# Side-chain swaps in an antibody Fv against a Nonomuraea GH32 C-terminal domain-containing protein

The surface covered by the antibody consisted mostly of loops and a short helix, with hydrophobic and aromatic side chains set among charged ones. It belonged to a GH32 C-terminal domain-containing protein from an unclassified Nonomuraea. All structures and binding changes described here were computed, and none was measured.

Target sequence: MRPSTSNSPPTSSSATPPAPPRAHGRREGPLVTLTNQNDLSAANQQLSGVHCDTLHIQLEMSASAASRYGIKVRRSPAGEEETLLSYNKNDKTFCVDRTRSGAISSLFADLGVQCGPVALADDVLTLDLFLDKSMVEAYAGDHKSITTRVYPARADSIGLALFADGTVTVKSLKVWAMKSAFTD

Starting Fv: VH: QVQLVESGPEMRKPGESLKISCKTSGYSFTDSIIAWVRQLPGKGLQWMGIIELDDGFTRYHPSVQGHVTMSTDSSLTTAYLQWSSLKASDTGIYYCARITLEPDTTTVLDSWGQGTLVTVSS VL: DIQLTQSPDSLAVSLGERATINCKSSQSLLYSLDKKYALAWYQHKSGQPPKLLFFWASNRASGVSDRFSGSGSGTDFTLTIDNLQAEDVALYYCQHLLNAPQNFGQGTKLEIK

Structure prediction before any mutation:
Amino acid sequence: MRPSTSNSPPTSSSATPPAPPRAHGRREGPLVTLTNQNDLSAANQQLSGVHCDTLHIQLEMSASAASRYGIKVRRSPAGEEETLLSYNKNDKTFCVDRTRSGAISSLFADLGVQCGPVALADDVLTLDLFLDKSMVEAYAGDHKSITTRVYPARADSIGLALFADGTVTVKSLKVWAMKSAFTD
Amino acid sequence: QVQLVESGPEMRKPGESLKISCKTSGYSFTDSIIAWVRQLPGKGLQWMGIIELDDGFTRYHPSVQGHVTMSTDSSLTTAYLQWSSLKASDTGIYYCARITLEPDTTTVLDSWGQGTLVTVSS
Amino acid sequence: DIQLTQSPDSLAVSLGERATINCKSSQSLLYSLDKKYALAWYQHKSGQPPKLLFFWASNRASGVSDRFSGSGSGTDFTLTIDNLQAEDVALYYCQHLLNAPQNFGQGTKLEIK
């Protein structure tokens, strides 16, 4: 995983200036708001109604028994296609997994999982995400940013799901739909 | 409607350098991946590689790795194919084509440039 | 790398008859994430760039006559042209789209008998 100021992954990222994330337009919603949700299935039930490829997502997620946790984006209804953004507590890394993101990702399959170090207070995953069609802009913690592109082959790869390998708490989750200022 | 316009025909001698271009226009620029495909005399279409216009990342066919260089000018949505030292065996027609990024038709080459004839002879 | 072998290398077919072109892949073209086959067909007429005919093996591209059909699965794929017309004289190529390099078949030359 590449911070905007220090690292370049080899396969899928554009060079991201530390440009303002607000180039995506106006927010509508929130579509989902959760606070202190300990039941991941209940959180995912709330997310099951979100079907949009232009989103702003704010997530704060902690774990008592999980070592790997995060969010799946650009997800098809049964998870045939999905892009994973996760924190691994054991090595303090934030990872973007594009191995199941779509057909174009198979052109770069040998470089489809990218991980990098991240500093998160008390292992609380604080994630600020912007999805704009193929673009995935992720800001993890205070000063880490990652920009990458994904190219789902399915038109219905517009869903979200949280995931963890153990017990987690969704301390805060907000999801907004984004409306392009150029197309209204 | 995506349009790809390639640079004009070129004549060179073996050992000379050459850079040809493929300018894309029309549709969205942020999702542009360009393939280069060549046809040598008496041969079929040969996939040469791809370049992502946004950041210049490339993947080459092994048969041309180290012999050609693909590059981009992302501000102009233009892809380039370059030789530092041409061989007579490089004579052929060179096409650029845009990889379709629409969800239902992804990875196919549905928009093609008109082709650039490259002739390398003494 | 995945190699594609077309057969025949050339064929001549009478106007109004059926032309059949086969493409065999060295390995399965199943796109495991979506249960589709990552195979495209192109028509290449002299003096023109190639034209996309089919994607996902059997999905017709926009503007392609319904006289053309694509079929197949696994490693074996077929392009069929019914009611052959003079304008169908061209070279025809399959291409796999599963991973890099996205190789083409060697091509099949179609002529009017």

Binder residues carry HC (heavy chain) or LC (light chain), and unprefixed residues are the target's. Numbering is sequential along each chain. Each mutant was compared with its parent, the best design up to that point.

## HC D54L, HC I99Q, HC L101N and LC Y31E

HC D54 formed a salt bridge with R149, HC I99 grazed I104, and HC L101 lay against Y151. LC Y31 hydrogen-bonded to E81 and the backbone of G102 and A103. By prediction, these swaps should make binding far weaker. No reliable pose emerged, possibly because hydrophobic packing and polar bonds were removed together.

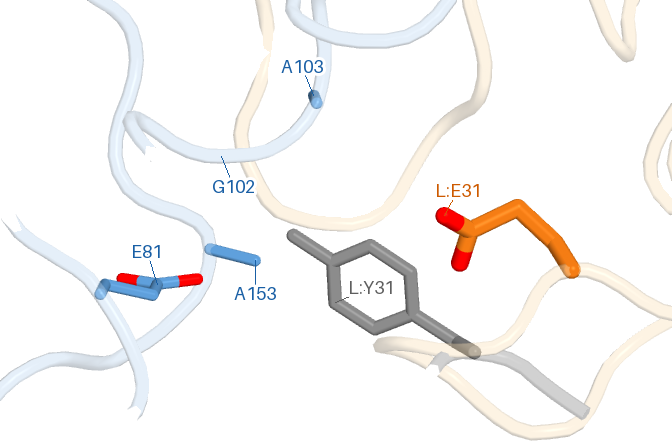
LC Y31E near E81, G102 and A103, with the old side chain gray, the new one orange and target residues blue. Throughout, dashed lines are the polar contacts of just the one model drawn; the description keeps to bonds found in a majority of the models.

## HC T30P, HC I33L, HC L101Y and LC Y31W

The HC T30 backbone bonded to R149, HC I33 touched I104 and Y151, HC L101 met Y151, and LC Y31 held E81, G102 and A103. The model suggested much lower affinity. It could not place the mutant confidently, leaving the cause unresolved.

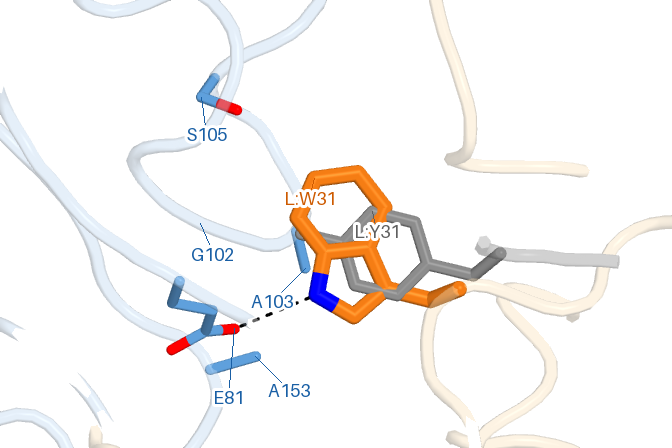
LC Y31W beside E81, G102 and A103.

## HC E52Y, HC D55E, HC T106H and LC L33F

HC E52 hydrogen-bonded to Y151, HC D55 brushed S12 and S13, HC T106 touched A153, and LC L33 rested on R100. In a word, the prediction was better, and this mutant became the parent.

In a shifted pose, HC Y52 kept the Y151 bond while packing against I104, F108 and Y151. HC E55 reached P10, HC H106 stayed on A153, and LC F33 skimmed E80. Tyrosine plausibly suited this site by offering both a hydroxyl and a nonpolar ring, although its contribution was not isolated.

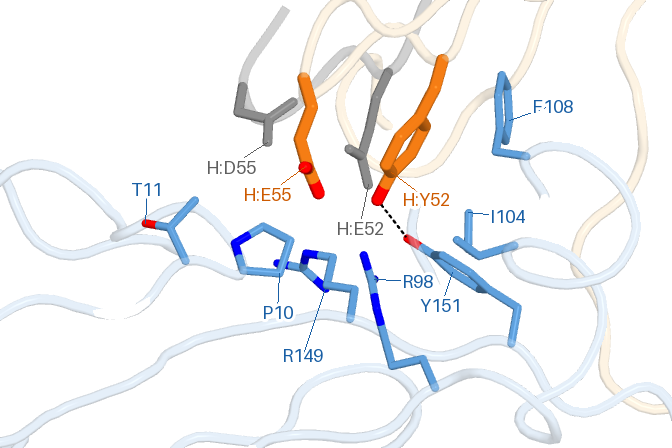
HC E52Y and HC D55E with P10, I104, F108 and Y151.

## HC I33M and HC L101V

HC I33 now contacted F108, and HC L101 still met Y151. According to the model, this pair should weaken binding greatly. No dependable pose was found. Both replacements were hydrophobic, suggesting that shape mattered at one or both sites.

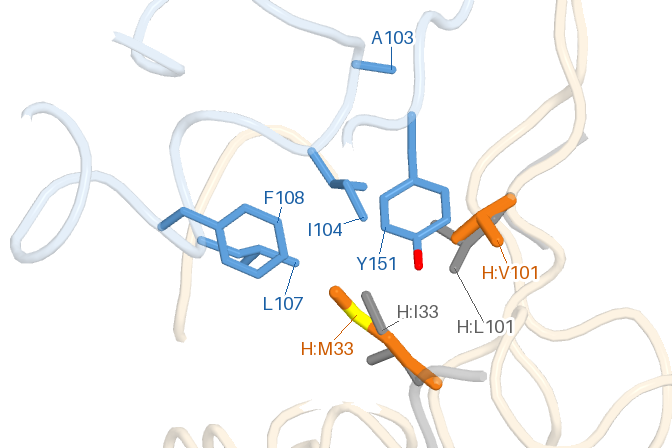
HC I33M and HC L101V near F108 and Y151.

## HC T58I and HC R59H

HC T58 lightly touched F108, while HC R59 packed against it and bonded to the backbone of target L107. The calculation put affinity far below the parent's. The pose was uncertain, but histidine may have lacked the reach of arginine.

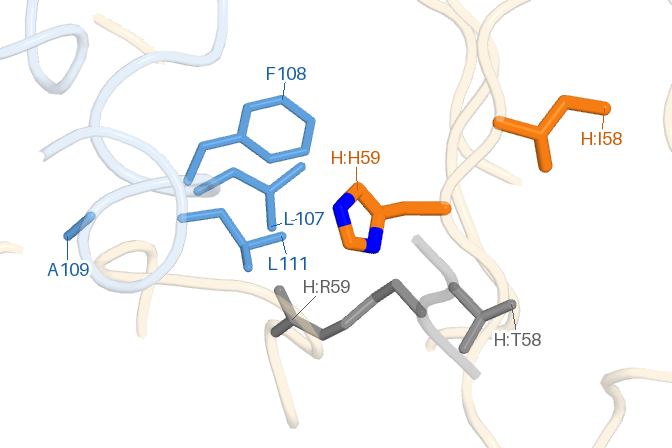
HC R59H and HC T58I beside target L107 and F108.

## HC T30E and HC T107L

HC T30 hydrogen-bonded to R2, and HC T107 sat against target A103 and L107. The computed verdict was better, and both swaps were carried forward.

HC E30 formed a salt bridge with R149, while HC L107 kept the threonine's partners. As the pose shifted, HC E55 paired with R98 and HC R59 with D110, and LC Y31 released E81. Charge matching, fuller hydrophobic packing or both may have helped.

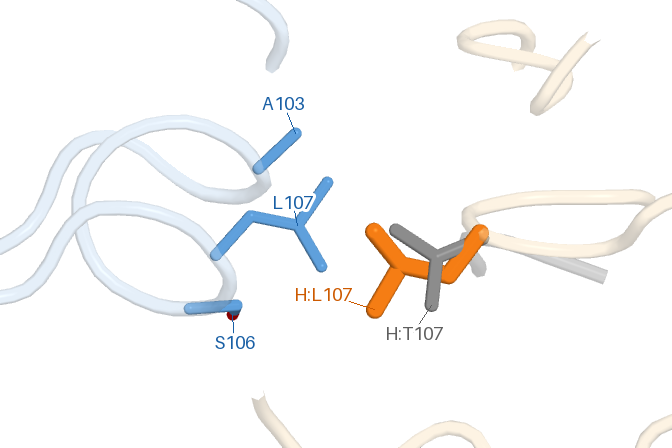
HC T107L with target A103, S106 and L107.

## HC Y52E, HC D54G, HC H106I and LC F33L

HC Y52 engaged I104, F108 and Y151, HC D54 paired with R2, HC H106 bonded to the A103 backbone, and LC F33 touched E81. These swaps were expected to make binding much weaker.

HC E52 retained only F108, HC G54 had no stable partner, HC I106 packed without the backbone bond, and LC L33 met E81 and R100. Lost aromatic packing and polar bonds probably shared the blame.

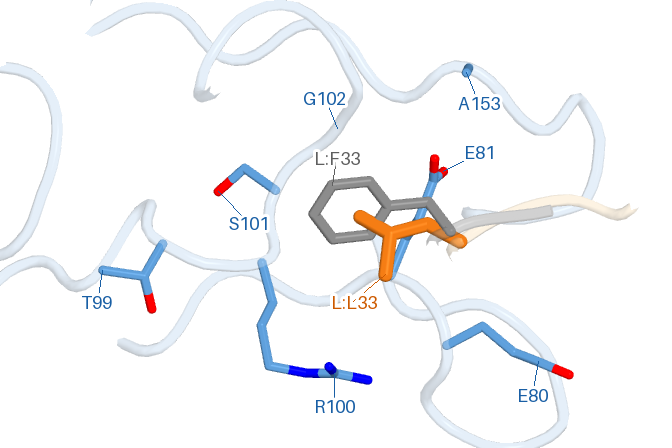
LC F33L near E80, E81 and R100.

## HC I50Q

HC I50 lay against target L107 and F108. The model suggested that this swap alone left affinity far lower. Glutamine kept F108 and bonded to the target L107 backbone, but the pose moved, costing HC Y52 its Y151 bond and HC P103 its contacts with R154 and A155. A new hydrogen bond apparently could not replace the nonpolar fit.

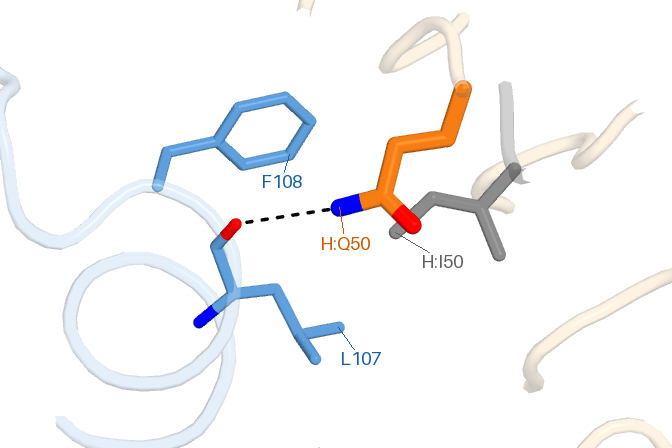
HC I50Q beside target L107 and F108.

## HC E30Y, HC I33R, HC E55D and HC F57I

HC E30 paired with R149, HC I33 touched target L107, HC E55 paired with R98, and HC F57 covered N7, F108 and L111. In short, the forecast was far worse.

The antibody adopted a different pose, with HC Y30 at R68, HC R33 at E82, HC D55 at K72, and HC I57 at N44 and A161. An arginine facing the hydrophobic patch may have contributed to the move.

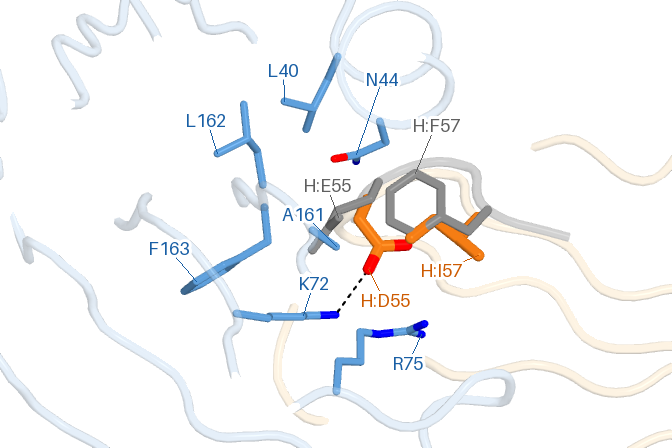
HC E55D and HC F57I near N44, K72, A161 and F163, with the old binder laid onto the new pose.

## HC P103D and LC Y31K

HC P103 rested on R154 and A155, while LC Y31 bonded to S106 and touched A153. By prediction, these charged replacements should weaken binding sharply. HC D103 found no lasting contact, and LC K31 only grazed A153. The rings probably supplied packing that charges could not.

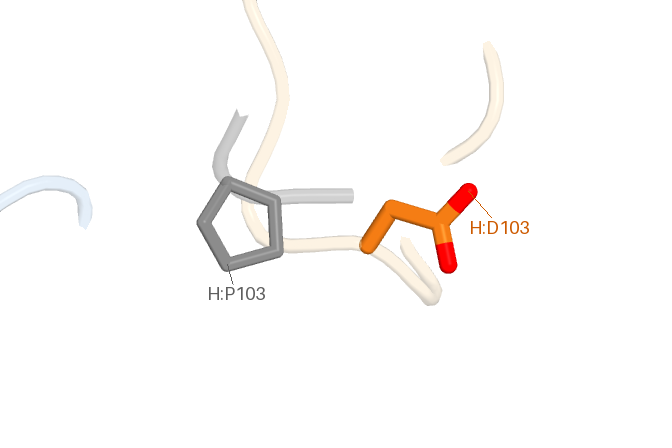
HC P103D, with the old binder laid onto the new pose and no target residue close enough to draw.

## HC D31Y, HC R59Q, HC I99K and HC L101I

HC D31 bonded to S134, Y151 and R149, and HC R59 engaged F108 and D110. HC I99 touched target L107, and HC L101 met Y151. Modelled affinity fell far below the parent's. No trustworthy pose resulted, perhaps because salt bridges were removed and lysine entered a nonpolar site.

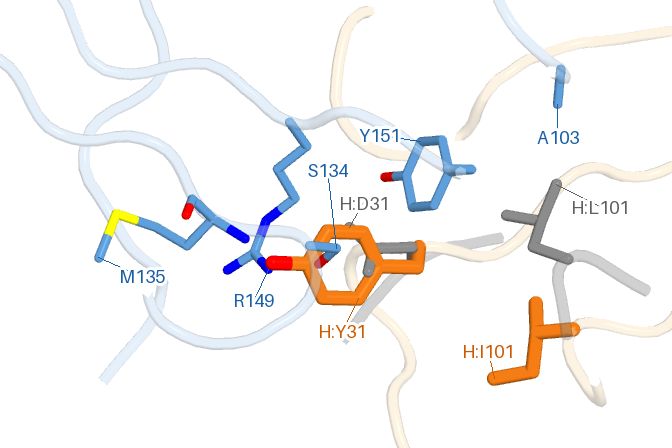
HC D31Y and HC L101I near S134, R149 and Y151, with the mutant laid onto the parent's pose.

## LC D34N

LC D34 formed a salt bridge with R154. The prediction, in a word, was better, and this mutant became the parent.

Asparagine only brushed A153 and R154, while LC Y31 gained packing against S106. These contacts did not clearly explain the gain. The aspartate had approached E80 or E81 in earlier designs, so neutralizing it may have eased repulsion.

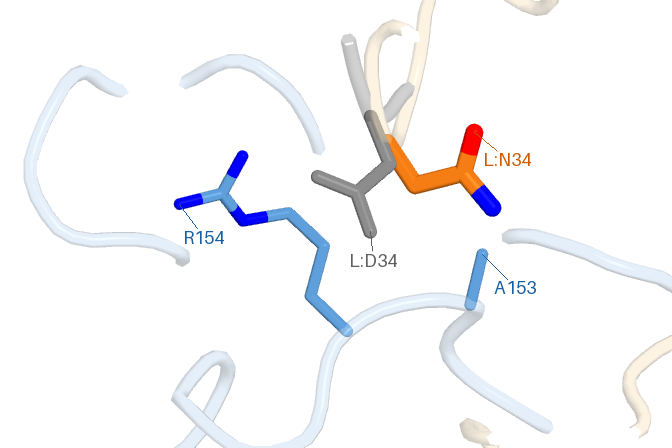
LC D34N beside A153 and R154.

## HC L101Q and HC L107I

HC L101 contacted Y151, and HC L107 lay against target A103 and L107. The pair was expected to make binding far weaker. The model settled on no credible pose. Added polarity or altered branching could have spoiled the fit.

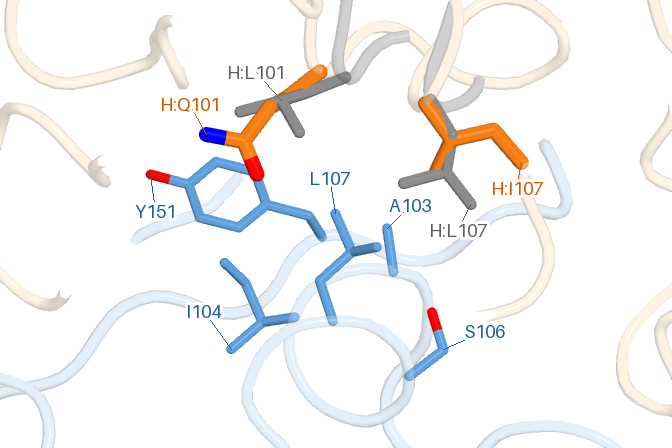
HC L101Q and HC L107I with target A103, L107 and Y151.

## HC L107A and LC Y31L

HC L107 covered target A103 and L107, while LC Y31 engaged S106 and A153. The model indicated much lower affinity. Neither replacement kept a steady contact, presumably because both were shorter and leucine lacked the tyrosine hydroxyl.

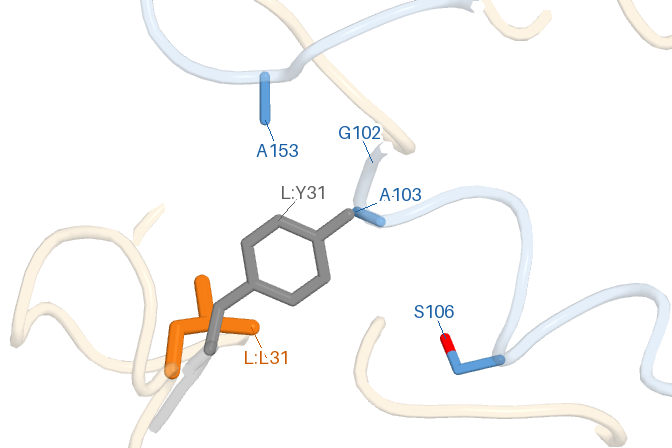
LC Y31L near S106 and A153.

## HC F57S, HC L101F, HC P103L and LC Y31R

HC F57 touched S4, P10, F108 and L111, and HC L101 met Y151. HC P103 spanned A153 to A155, and LC Y31 engaged S106 and A153. The computed verdict was far worse.

In a shifted pose, HC S57 kept only F108, HC F101 met A103 and Y151, HC L103 missed R154, and LC R31 retained just the S106 bond. Reduced packing overall was a likely cause.

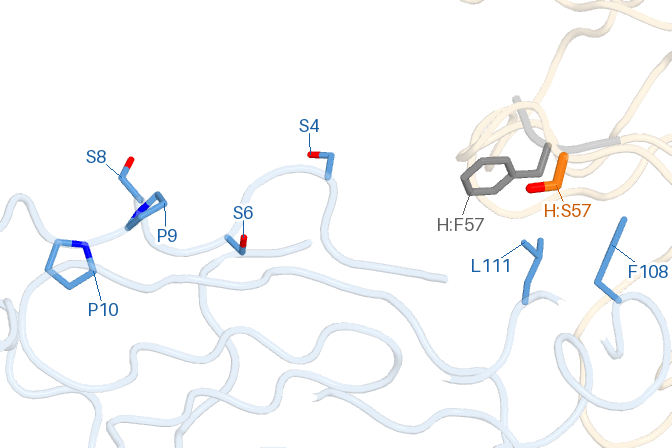
HC F57S with S4, P10, F108 and L111.

## LC F33D

LC F33 lay against E80, E81, R100 and G102, and its backbone bonded to R154. According to the model, this swap should leave binding about the same, and the parent was retained. Aspartate kept the backbone bond despite sitting near the like-charged E81, suggesting that the ring contributed little.

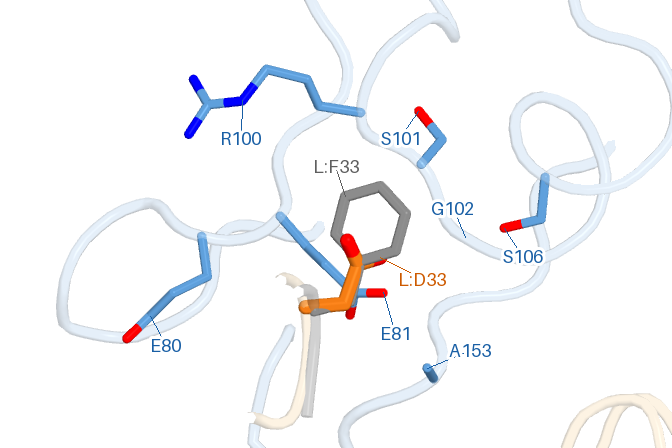
LC F33D near E80, E81, R100 and G102.

## The resulting design and the target's preferences

The best design carried HC T30E, HC E52Y, HC D55E, HC T106H, HC T107L, LC L33F and LC D34N. It was predicted to be far better than the starting Fv, with a confidently modelled interface.

Final Fv: VH: QVQLVESGPEMRKPGESLKISCKTSGYSFEDSIIAWVRQLPGKGLQWMGIIYLDEGFTRYHPSVQGHVTMSTDSSLTTAYLQWSSLKASDTGIYYCARITLEPDTHLVLDSWGQGTLVTVSS VL: DIQLTQSPDSLAVSLGERATINCKSSQSLLYSFNKKYALAWYQHKSGQPPKLLFFWASNRASGVSDRFSGSGSGTDFTLTIDNLQAEDVALYYCQHLLNAPQNFGQGTKLEIK

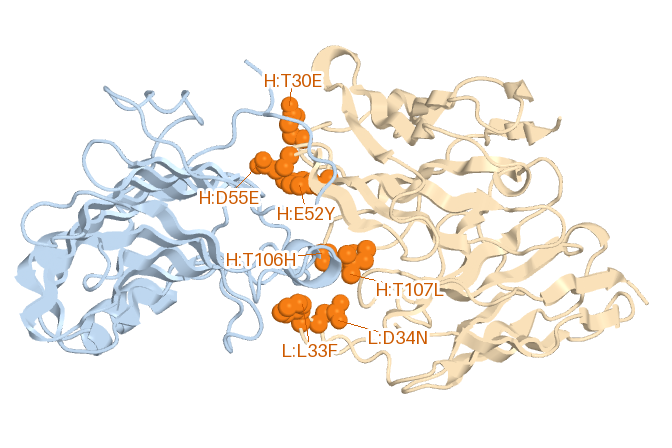
The final complex, with the target pale blue, the binder pale orange and side chains differing from the start as orange spheres.

The predictions favored nonpolar cover for target L107 and F108, supplied by HC I33, HC I50, HC F57, HC I99 and HC L107. Around Y151 they favored the ring and hydroxyl of HC Y52 alongside HC L101. HC D31 and HC R59 matched the charges of R149 and D110, HC H106 and LC Y31 combined packing with hydrogen bonds to A103 and S106, respectively, and HC P103 fitted against A153 to A155. Neutral asparagine was preferred to aspartate at LC position 34, whereas LC position 33 tolerated a very different side chain.

The predictions disfavored polar side chains against the hydrophobic patch, most directly in HC I50Q, and the loss of well-packed rings. Every mutant that replaced HC L101 or LC Y31 also fared far worse, even with similar residues. Those swaps were never made alone, but keeping that leucine and that tyrosine appeared the safest choice.